Designing a minibinder against a Clostridium phosphotyrosine protein phosphatase I domain-containing protein

Target sequence: MKVLFVCTGNTCRSPIAEAVFNSLNTDDNITSNSARISIIPGSKISKESAELIYKGLKLDLKNKKAKQIENELLEELYLVLAMTKYVRDHLIKYYKNKIFILSEYVGVGDKIKAPYGGTVSVYKNTYNQIRESVSLLLSKIKKD

Starting binder, 77 residues: GLDRPIAIAEKYGVDPDDVIDIFQEIIDVARDGKVPPKEILRGAREAFKLLNGDPNFLAELMAVAEQVVKDVVEANQ

Computed backbone of the complex, before any changes:
């Protein structure tokens, strides 16, 4: 099974979700990736997100480039987890994958907010929300 | 920060988090200094068009994006 986390930009929420998922997952038959729908050239993981991943997971992703979604869906059927309704609604027009909003799929009430412009504590709160949702996701996937 | 982009997103019924994601890309790419400002802004224009096709939405966000890129470039100097 492969899981794809998708934001508009693939610089904050989706690369954190990918890193946390792959760090928490113990099933060699399940992996995750992340991608974006934006086309801004030169986009990569935000400095703040890379620092949180390093502190929480001891992974150095400071040079991780943002990935285009069409490059990730060419050869495989992913379970696709969008961070927003817009991203889910956009993707269902073009792809036959199972596509859900992450927070709805795992049954949490609050969506995961974009942390930009906030303090370190706002970014940490976003990281913690993602960790909670990914933990619920792993439990849901492994029960099936 | 991003009070104006958030207000513009809300005005046009767009989820502010999708606009914030694009502005994070704009700021990070401008801060990195490896992509010419015109190319950043061209990409930003196309990304905003994905969110909402209203020309007024695009014009309002592009005015903010142009100022943000200018400010980041000046801060790097």
């Amino acid at each position: 099974m492969k899981v794809l986390f998708v934001c508009t930009g693939n610089t904050c929420r989706s690369p954190i979700a990918e890193a946390v998922f792959n760090s928490l997952n113990t099933d060699d038959n399940i992996t995750s990736n992340s991608a974006r729908i934006s086309i801004i050239p030169g986009s990569k993981i935000s400095k703040e997100s890379a620092e949180l991943i390093y502190k929480g997971l001891k992974l150095d992703l400071k040079n991780k480039k943002a990935k285009q979604i069409e490059n990730e869906l060419l050869e495989e059927l992913y379970l696709v987890l969008a961070m927003t309704k817009y991203v889910r609604d956009h993707l269902i027009k073009y792809y036959k994958n199972k596509i859900f909003i992450l927070s709805e799929y795992v049954g949490v009430g609050d969506k995961i907010k974009a942390p930009y412009g906030g303090t370190v504590s706002v970014y940490k709160n976003t990281y913690n929300q993602i960790r909670e949702s990914v933990s619920l996701l792993l439990s849901k996937i492994k029960k099936d | 920060g991003l009070d104006r982009p958030i207000a513009i997103a809300e005005k046009y019924g767009v989820d502010p988090d999708d606009v914030i994601d694009i502005f994070q890309e704009i700021i990070d790419v401008a801060r990195d200094g490896k992509v010419p400002p015109k190319e950043i802004l061209r990409g930003a224009r196309e990304a905003f068009k994905l969110l909402n096709g209203d020309p007024n939405f695009l014009a309002e966000l592009m005015a903010v994006a142009e100022q943000v890129v200018k400010d980041v470039v000046e801060a790097n100097q």

The site consists mostly of target loops, around Thr8, Ser38 to Ser46, and Tyr116, with Arg13, Arg36 and Tyr86 alongside. The binder meets it mainly through helices 2 and 3. None of these binders has been made or assayed, so all structures and outcomes are computed predictions. Every swap is made in the binder, on the current lead, meaning the best design so far.

1. If D21A and E46R are made, would you expect a stronger or weaker binder? Much weaker, by prediction. Asp21 in binder helix 2 forms a salt bridge with target Arg13 and a hydrogen bond to the target's Thr8 backbone. Alanine still touches Thr8 but can make neither bond. In helix 3, Arg46 rests against target Ile39 as glutamate did. This design alone cannot divide the cost between the swaps.

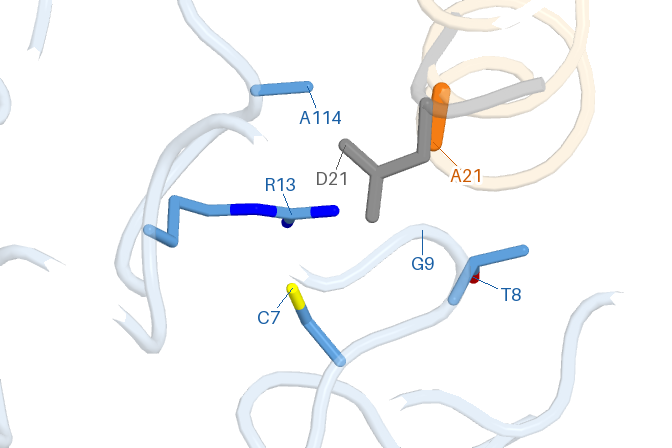
D21A is shown near target Thr8 and Arg13, with the old side chain gray, the new one orange and target residues blue. Only one of the repeated predictions is pictured each time, with dashes for its possible hydrogen bonds; the text counts only contacts that most of the models share.

2. Would you classify predicted binding with D21A alone as increased, decreased or unchanged? Decreased. The same two bonds disappear, suggesting that a carboxylate is valuable beside target Arg13. The drop is smaller than in design 1, so E46R probably adds harm there.

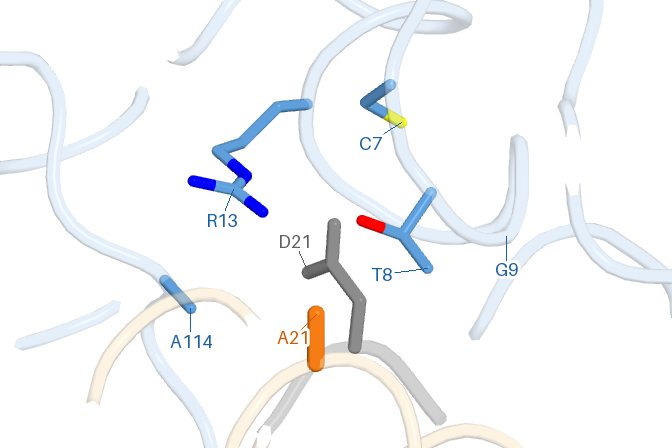
D21A is shown with target Thr8, Gly9 and Arg13.

3. Where does the design with I20V, A47V and L50V land relative to the current lead? Far below it in the predictions. In helix 2, Val20 keeps target Tyr116 but loses Ala114. In helix 3, Val47 leaves target Ser38 and only grazes Ile39, while Val50 touches target Tyr86 without the former backbone hydrogen bond. Binder Asp18 and Asp21 also lose their hydrogen bonds to target Thr8, so the disturbance spreads.

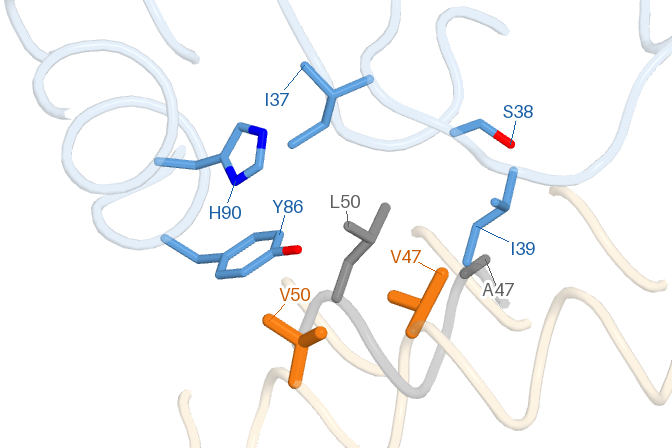
L50V and A47V appear near target Ser38, Ile39 and Tyr86.

4. Say we engineer A47V and E74A into the binder: gain, loss or no real change in binding? A predicted gain, and this becomes the current lead. Val47 sits against target Ser38 as alanine did, and position 74 in helix 4 has no lasting target contact before or after. Valine may fill the space better, but the contacts do not explain the gain, and neither swap is isolated.

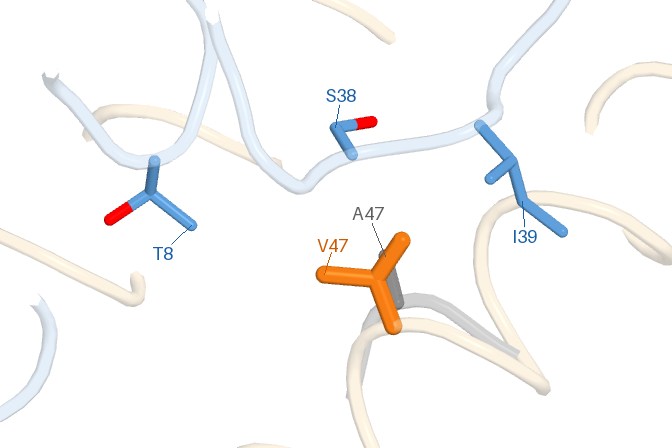
A47V is drawn with target Thr8, Ser38 and Ile39.

5. If L50V is made on this new lead, is the binder stronger or weaker? It is predicted to be much weaker. Val50 touches target Tyr86 and His90, but its backbone no longer hydrogen-bonds to Tyr86. Valine branches close to the main chain and may disturb this part of helix 3, which could also account for much of the loss in design 3.

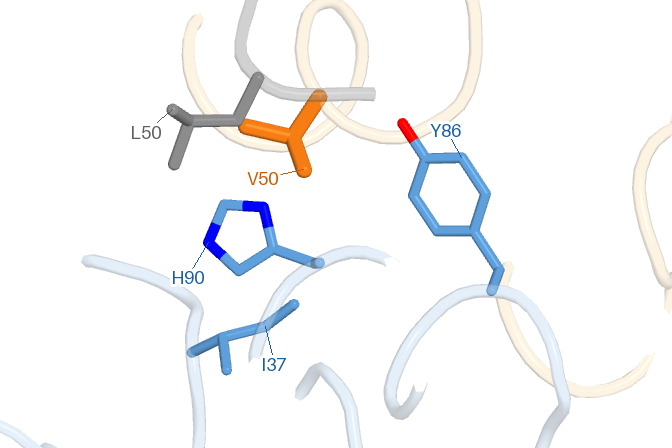
L50V appears beside target Ile37, Tyr86 and His90.

6. Does D18E leave predicted binding increased, decreased or unchanged? Decreased. Glu18 in helix 2 keeps aspartate's hydrogen bonds to target Thr8 and Thr84 and its contact with Tyr86. Nearby, binder Asp17 loses its bond to the target's Ala114 backbone, while other contacts form. The longer side chain may nudge its neighbours, but no clear cause emerges.

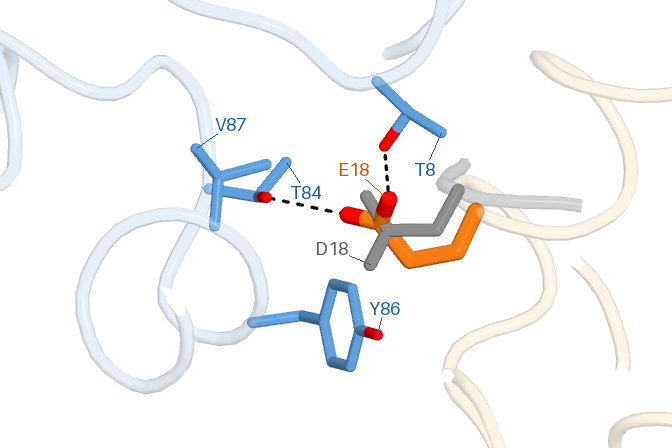
D18E is shown among target Thr8, Thr84 and Tyr86.

7. Where do I22V, D32E and E39R place the binder relative to the current lead? On par, as modelled, so the swaps are not kept. Val22 loosens the contact with target Thr8, Glu32 gains a salt bridge to target Lys44, and Arg39 settles against target Pro41. These changes may cancel, or each may matter little.

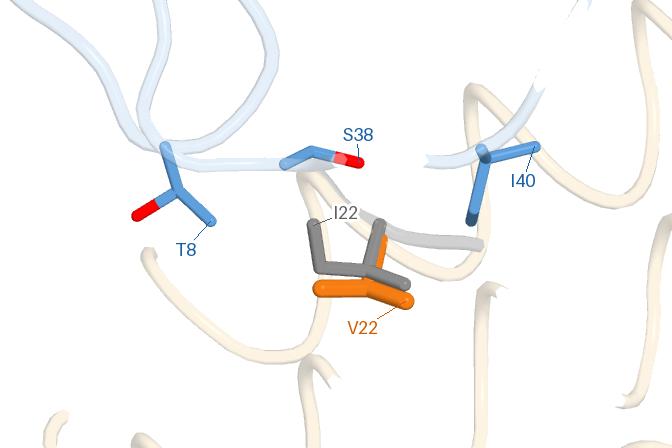
I22V is drawn near target Thr8, Ser38 and Ile40.

8. Say we introduce E39R and L51E: gain, loss or no real change? A large predicted loss. Arg39 again meets target Pro41, while Glu51 in helix 3 stays against target Tyr86 and even adds a backbone hydrogen bond. Since design 7 tolerates E39R, the likelier cause is a charge replacing leucine beside the aromatic ring.

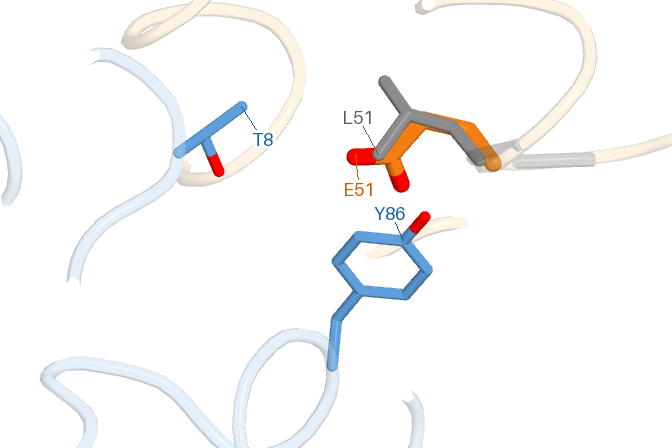
L51E appears with target Thr8 and Tyr86.

9. With D18L, G43F and A44Y, would you call the result stronger or weaker? Much weaker by prediction, with no reliable placement on the target. Leucine cannot make Asp18's hydrogen bonds to target Thr8 and Thr84, and two bulky rings replace tiny helix 3 residues that only brush the target around Ile40. Lost bonds and crowding are both plausible, though there are no dependable new contacts to inspect.

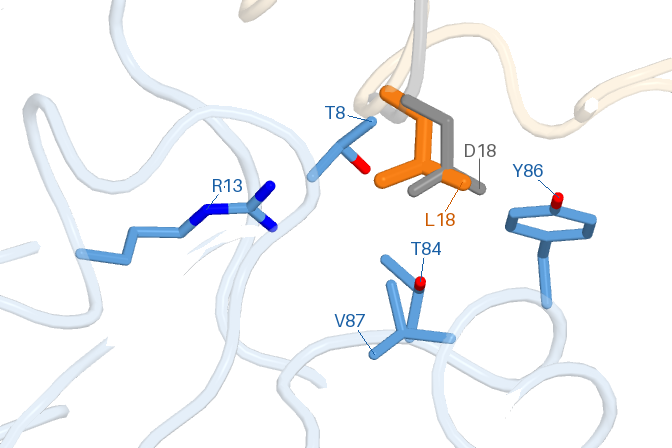
D18L is overlaid on the earlier design's pose, near target Thr8, Thr84 and Tyr86.

10. How would you classify binding after E46D: increased, decreased or unchanged? Sharply decreased, as computed. Binder Glu46 lies against target Ile39, whereas the shorter Asp46 finds no steady partner. The charge is the same, so reach seems to matter. Binder Asp17 also loses its salt bridge to target Arg13.

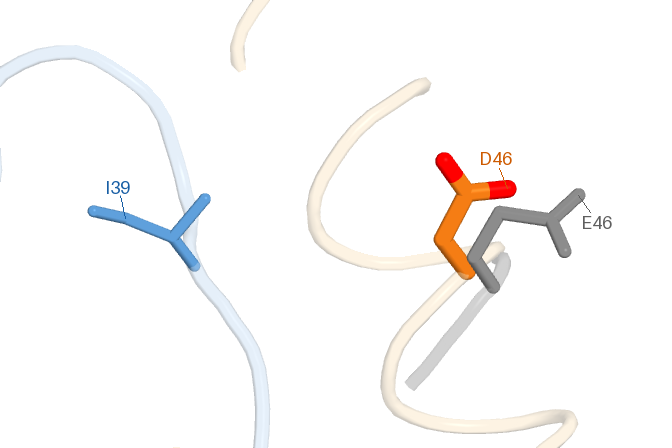
E46D is shown with target Ile39.

11. Where does the design with I26Y, V47M and L50F fall against the current lead? Far below it in predicted binding. Tyr26 gains a hydrogen bond to target Ser38, Met47 moves from target Ser38 to Ile37, and Phe50 exchanges the bond to target Tyr86 for contacts with Asp89, His90 and Lys93. The binder shifts, and its Asp17 loses target Arg13 and Ala114. Together, the larger side chains appear to unseat it.

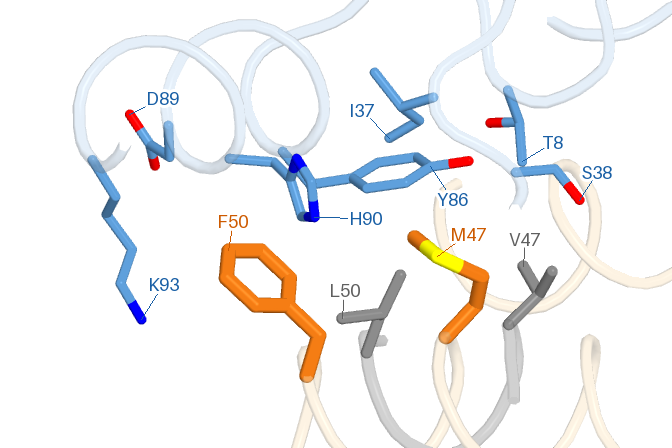
L50F and V47M appear with target Ile37, Ser38, Tyr86 and His90.

12. Suppose we make E25Y and I27M: gain, loss or no real change? A predicted loss. Glu25 in helix 2 pairs with target Arg36 and hydrogen-bonds to Ser38 and Ser43. Of those three bonds, tyrosine keeps only the one to Ser38. Met27 touches target Tyr116 as isoleucine did, so the missing carboxylate is the likelier cause.

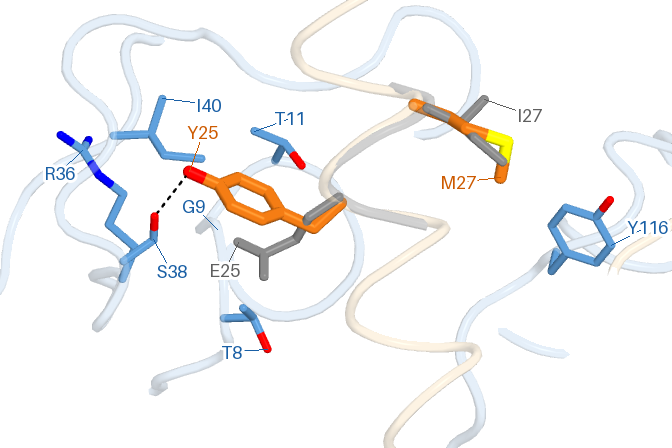
E25Y and I27M are shown near target Arg36, Ser38 and Tyr116, with the old binder overlaid on the new pose.

13. Would L51V give a stronger or weaker binder? Weaker, according to the prediction. Val51 still touches target Tyr86, and no lost contact explains the drop. The shorter side chain may simply cover the ring less well.

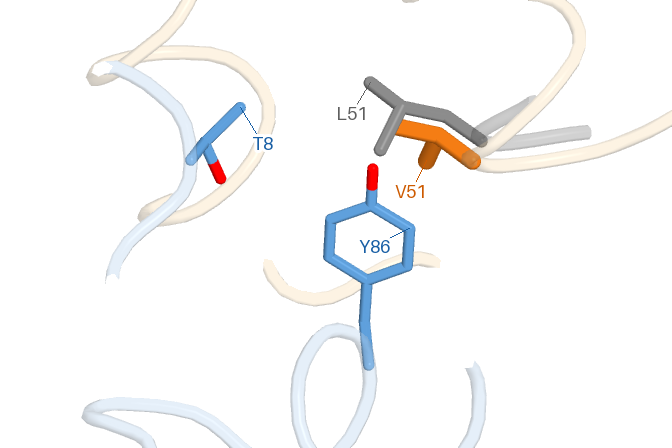
L51V is drawn beside target Thr8 and Tyr86.

14. Is predicted binding increased, decreased or unchanged by D18E, Q24N and D28N? Increased, and all three helix 2 swaps join the current lead. Glu18 keeps the bonds to target Thr8 and Thr84. Asn24 trades target Ser46 and Tyr116 for a hydrogen bond to the Pro115 backbone. Where Asp28 only skimmed target Ser46, Asn28 rests on it and bonds to the Lys44 backbone. Since D18E alone scores lower in design 6, the asparagines probably supply the gain or change how Glu18 fits.

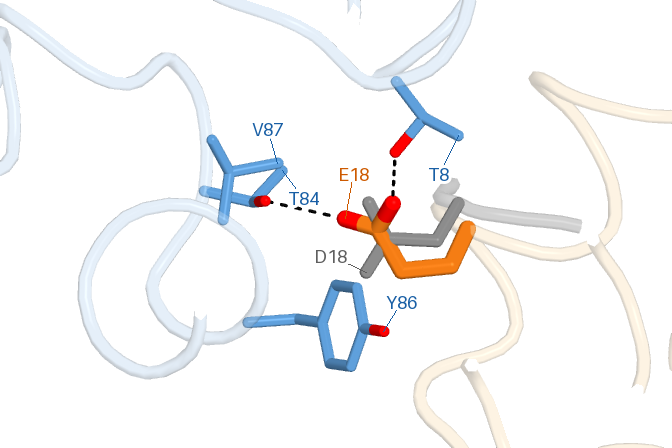
D18E appears with target Thr8, Thr84, Tyr86 and Val87.

15. Where does N24Q land relative to the current lead? Below it, as modelled, so Asn24 stays. Glutamine makes the same hydrogen bond to the target's Pro115 backbone, but its longer, more flexible chain may cost more to hold in place. This reversal isolates Asn24 as a contributor to the lead.

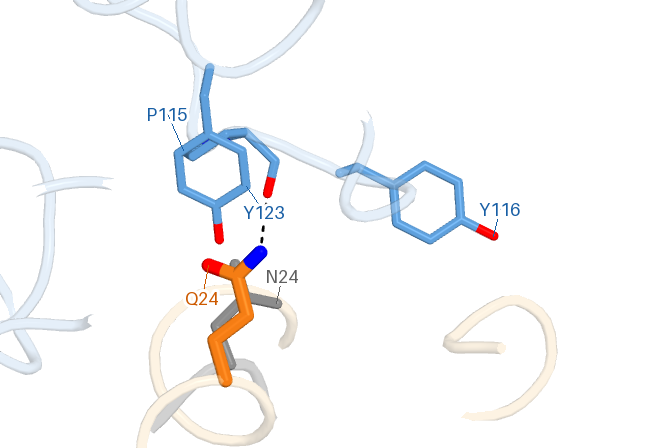
N24Q is shown near target Pro115, Tyr116 and Tyr123.

16. Say we build in L51F: gain, loss or no real change? A predicted gain, and Phe51 is carried forward. It keeps leucine's contact with target Tyr86 and also reaches Thr8. Together with the valine and glutamate results, this suggests that the spot suits a large nonpolar side chain.

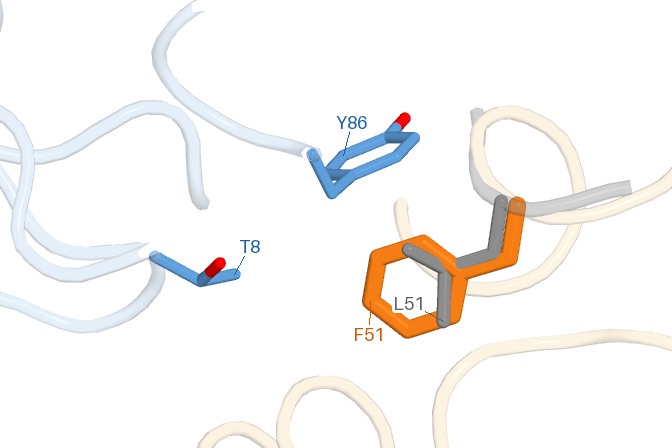
L51F is shown beside target Thr8 and Tyr86.

17. If N24H and E25N are made, is the binder stronger or weaker? It is expected to be much weaker. His24 keeps the bond to target Pro115 and adds contacts with Cys12 and Tyr123. Asn25 still bonds to target Ser38 and Ser43 but loses Gly9, Thr11 and the Arg36 salt bridge. As in design 12, suspicion falls on losing binder Glu25, though neither design changes it alone.

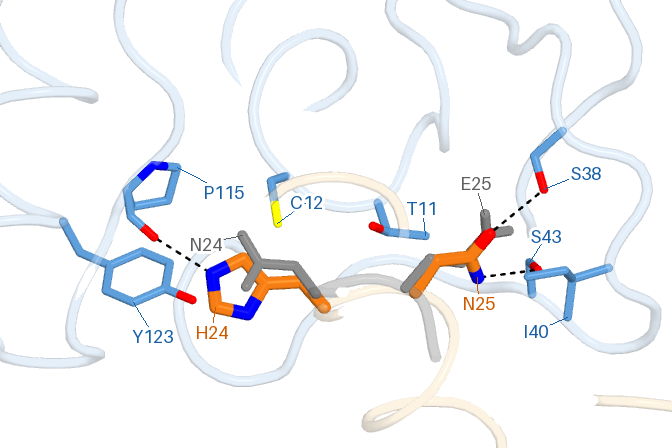
E25N and N24H appear among target Ser38, Ser43, Pro115 and Tyr123.

18. Would you classify predicted binding with L2M as increased, decreased or unchanged? Essentially unchanged, so leucine stays. In the binder's opening loop, both residues lie against target Tyr116. Met2 adds a backbone hydrogen bond to it without evident benefit.

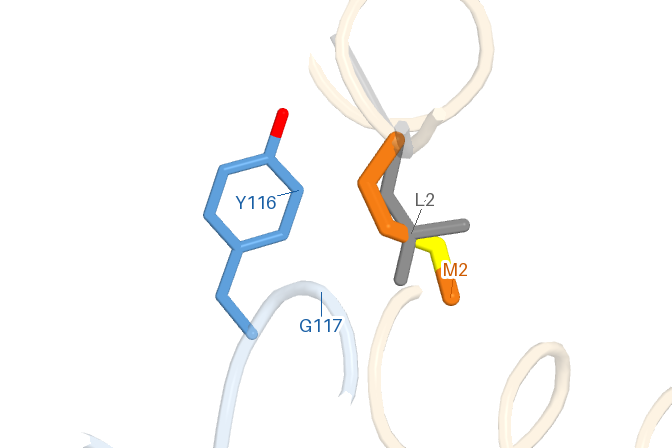
L2M is drawn with target Tyr116 and Gly117.

19. Where does the design with E39D and F57Y stand against the current lead? On par in the predictions, and neither swap is kept. Either acid at binder position 39 only grazes target Pro41, and neither ring at position 57 in helix 4 steadily meets the target, which fits the lack of effect.

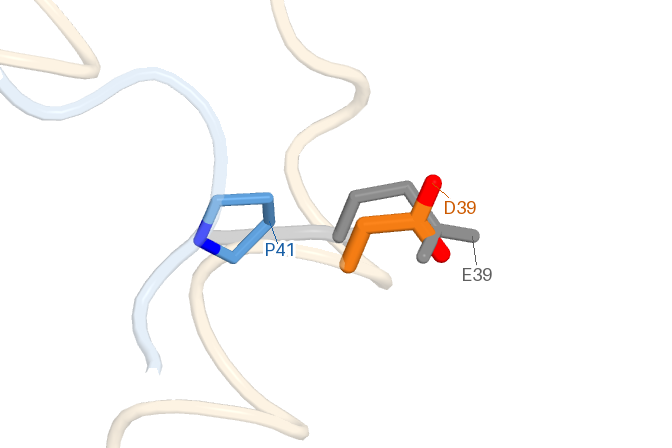
E39D is shown near target Pro41.

The best design overall is design 16, which carries D18E, Q24N, D28N, A47V, L51F and E74A. Its interface is confidently modelled, and its predicted binding is far better than the starting binder's.

Final sequence: GLDRPIAIAEKYGVDPDEVIDIFNEIINVARDGKVPPKEILRGAREVFKLFNGDPNFLAELMAVAEQVVKDVVAANQ

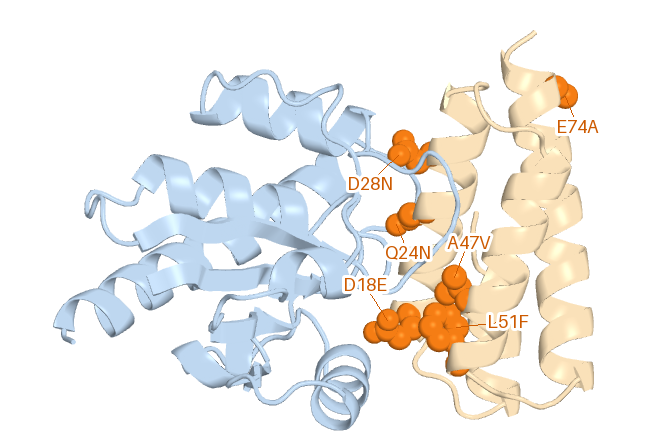
The final complex has the target in pale blue and the binder in pale orange, with side chains that differ from the start as orange spheres.

The predictions favor a polar, acidic face on binder helix 2. It offers Asp21 to target Arg13 and Thr8, Glu25 to target Arg36, Ser38 and Ser43, and an acid at position 18 to target Thr8 and Thr84. The short amide of binder Asn24 suits the target's Pro115 backbone, while binder Glu18 and Asn28 are supported only in combination with it.

On helix 3, they favor Glu46 reaching target Ile39, a compact residue such as Val47 against target Ser38, and Leu50 and the large nonpolar Phe51 at target Tyr86. They disfavor removing the acids that face the target's arginines, shortening binder positions 46, 50 or 51, adding several bulky residues at once, and probably placing a charge at position 51. Extra contacts alone do not ensure better predicted binding, especially when they displace existing ones.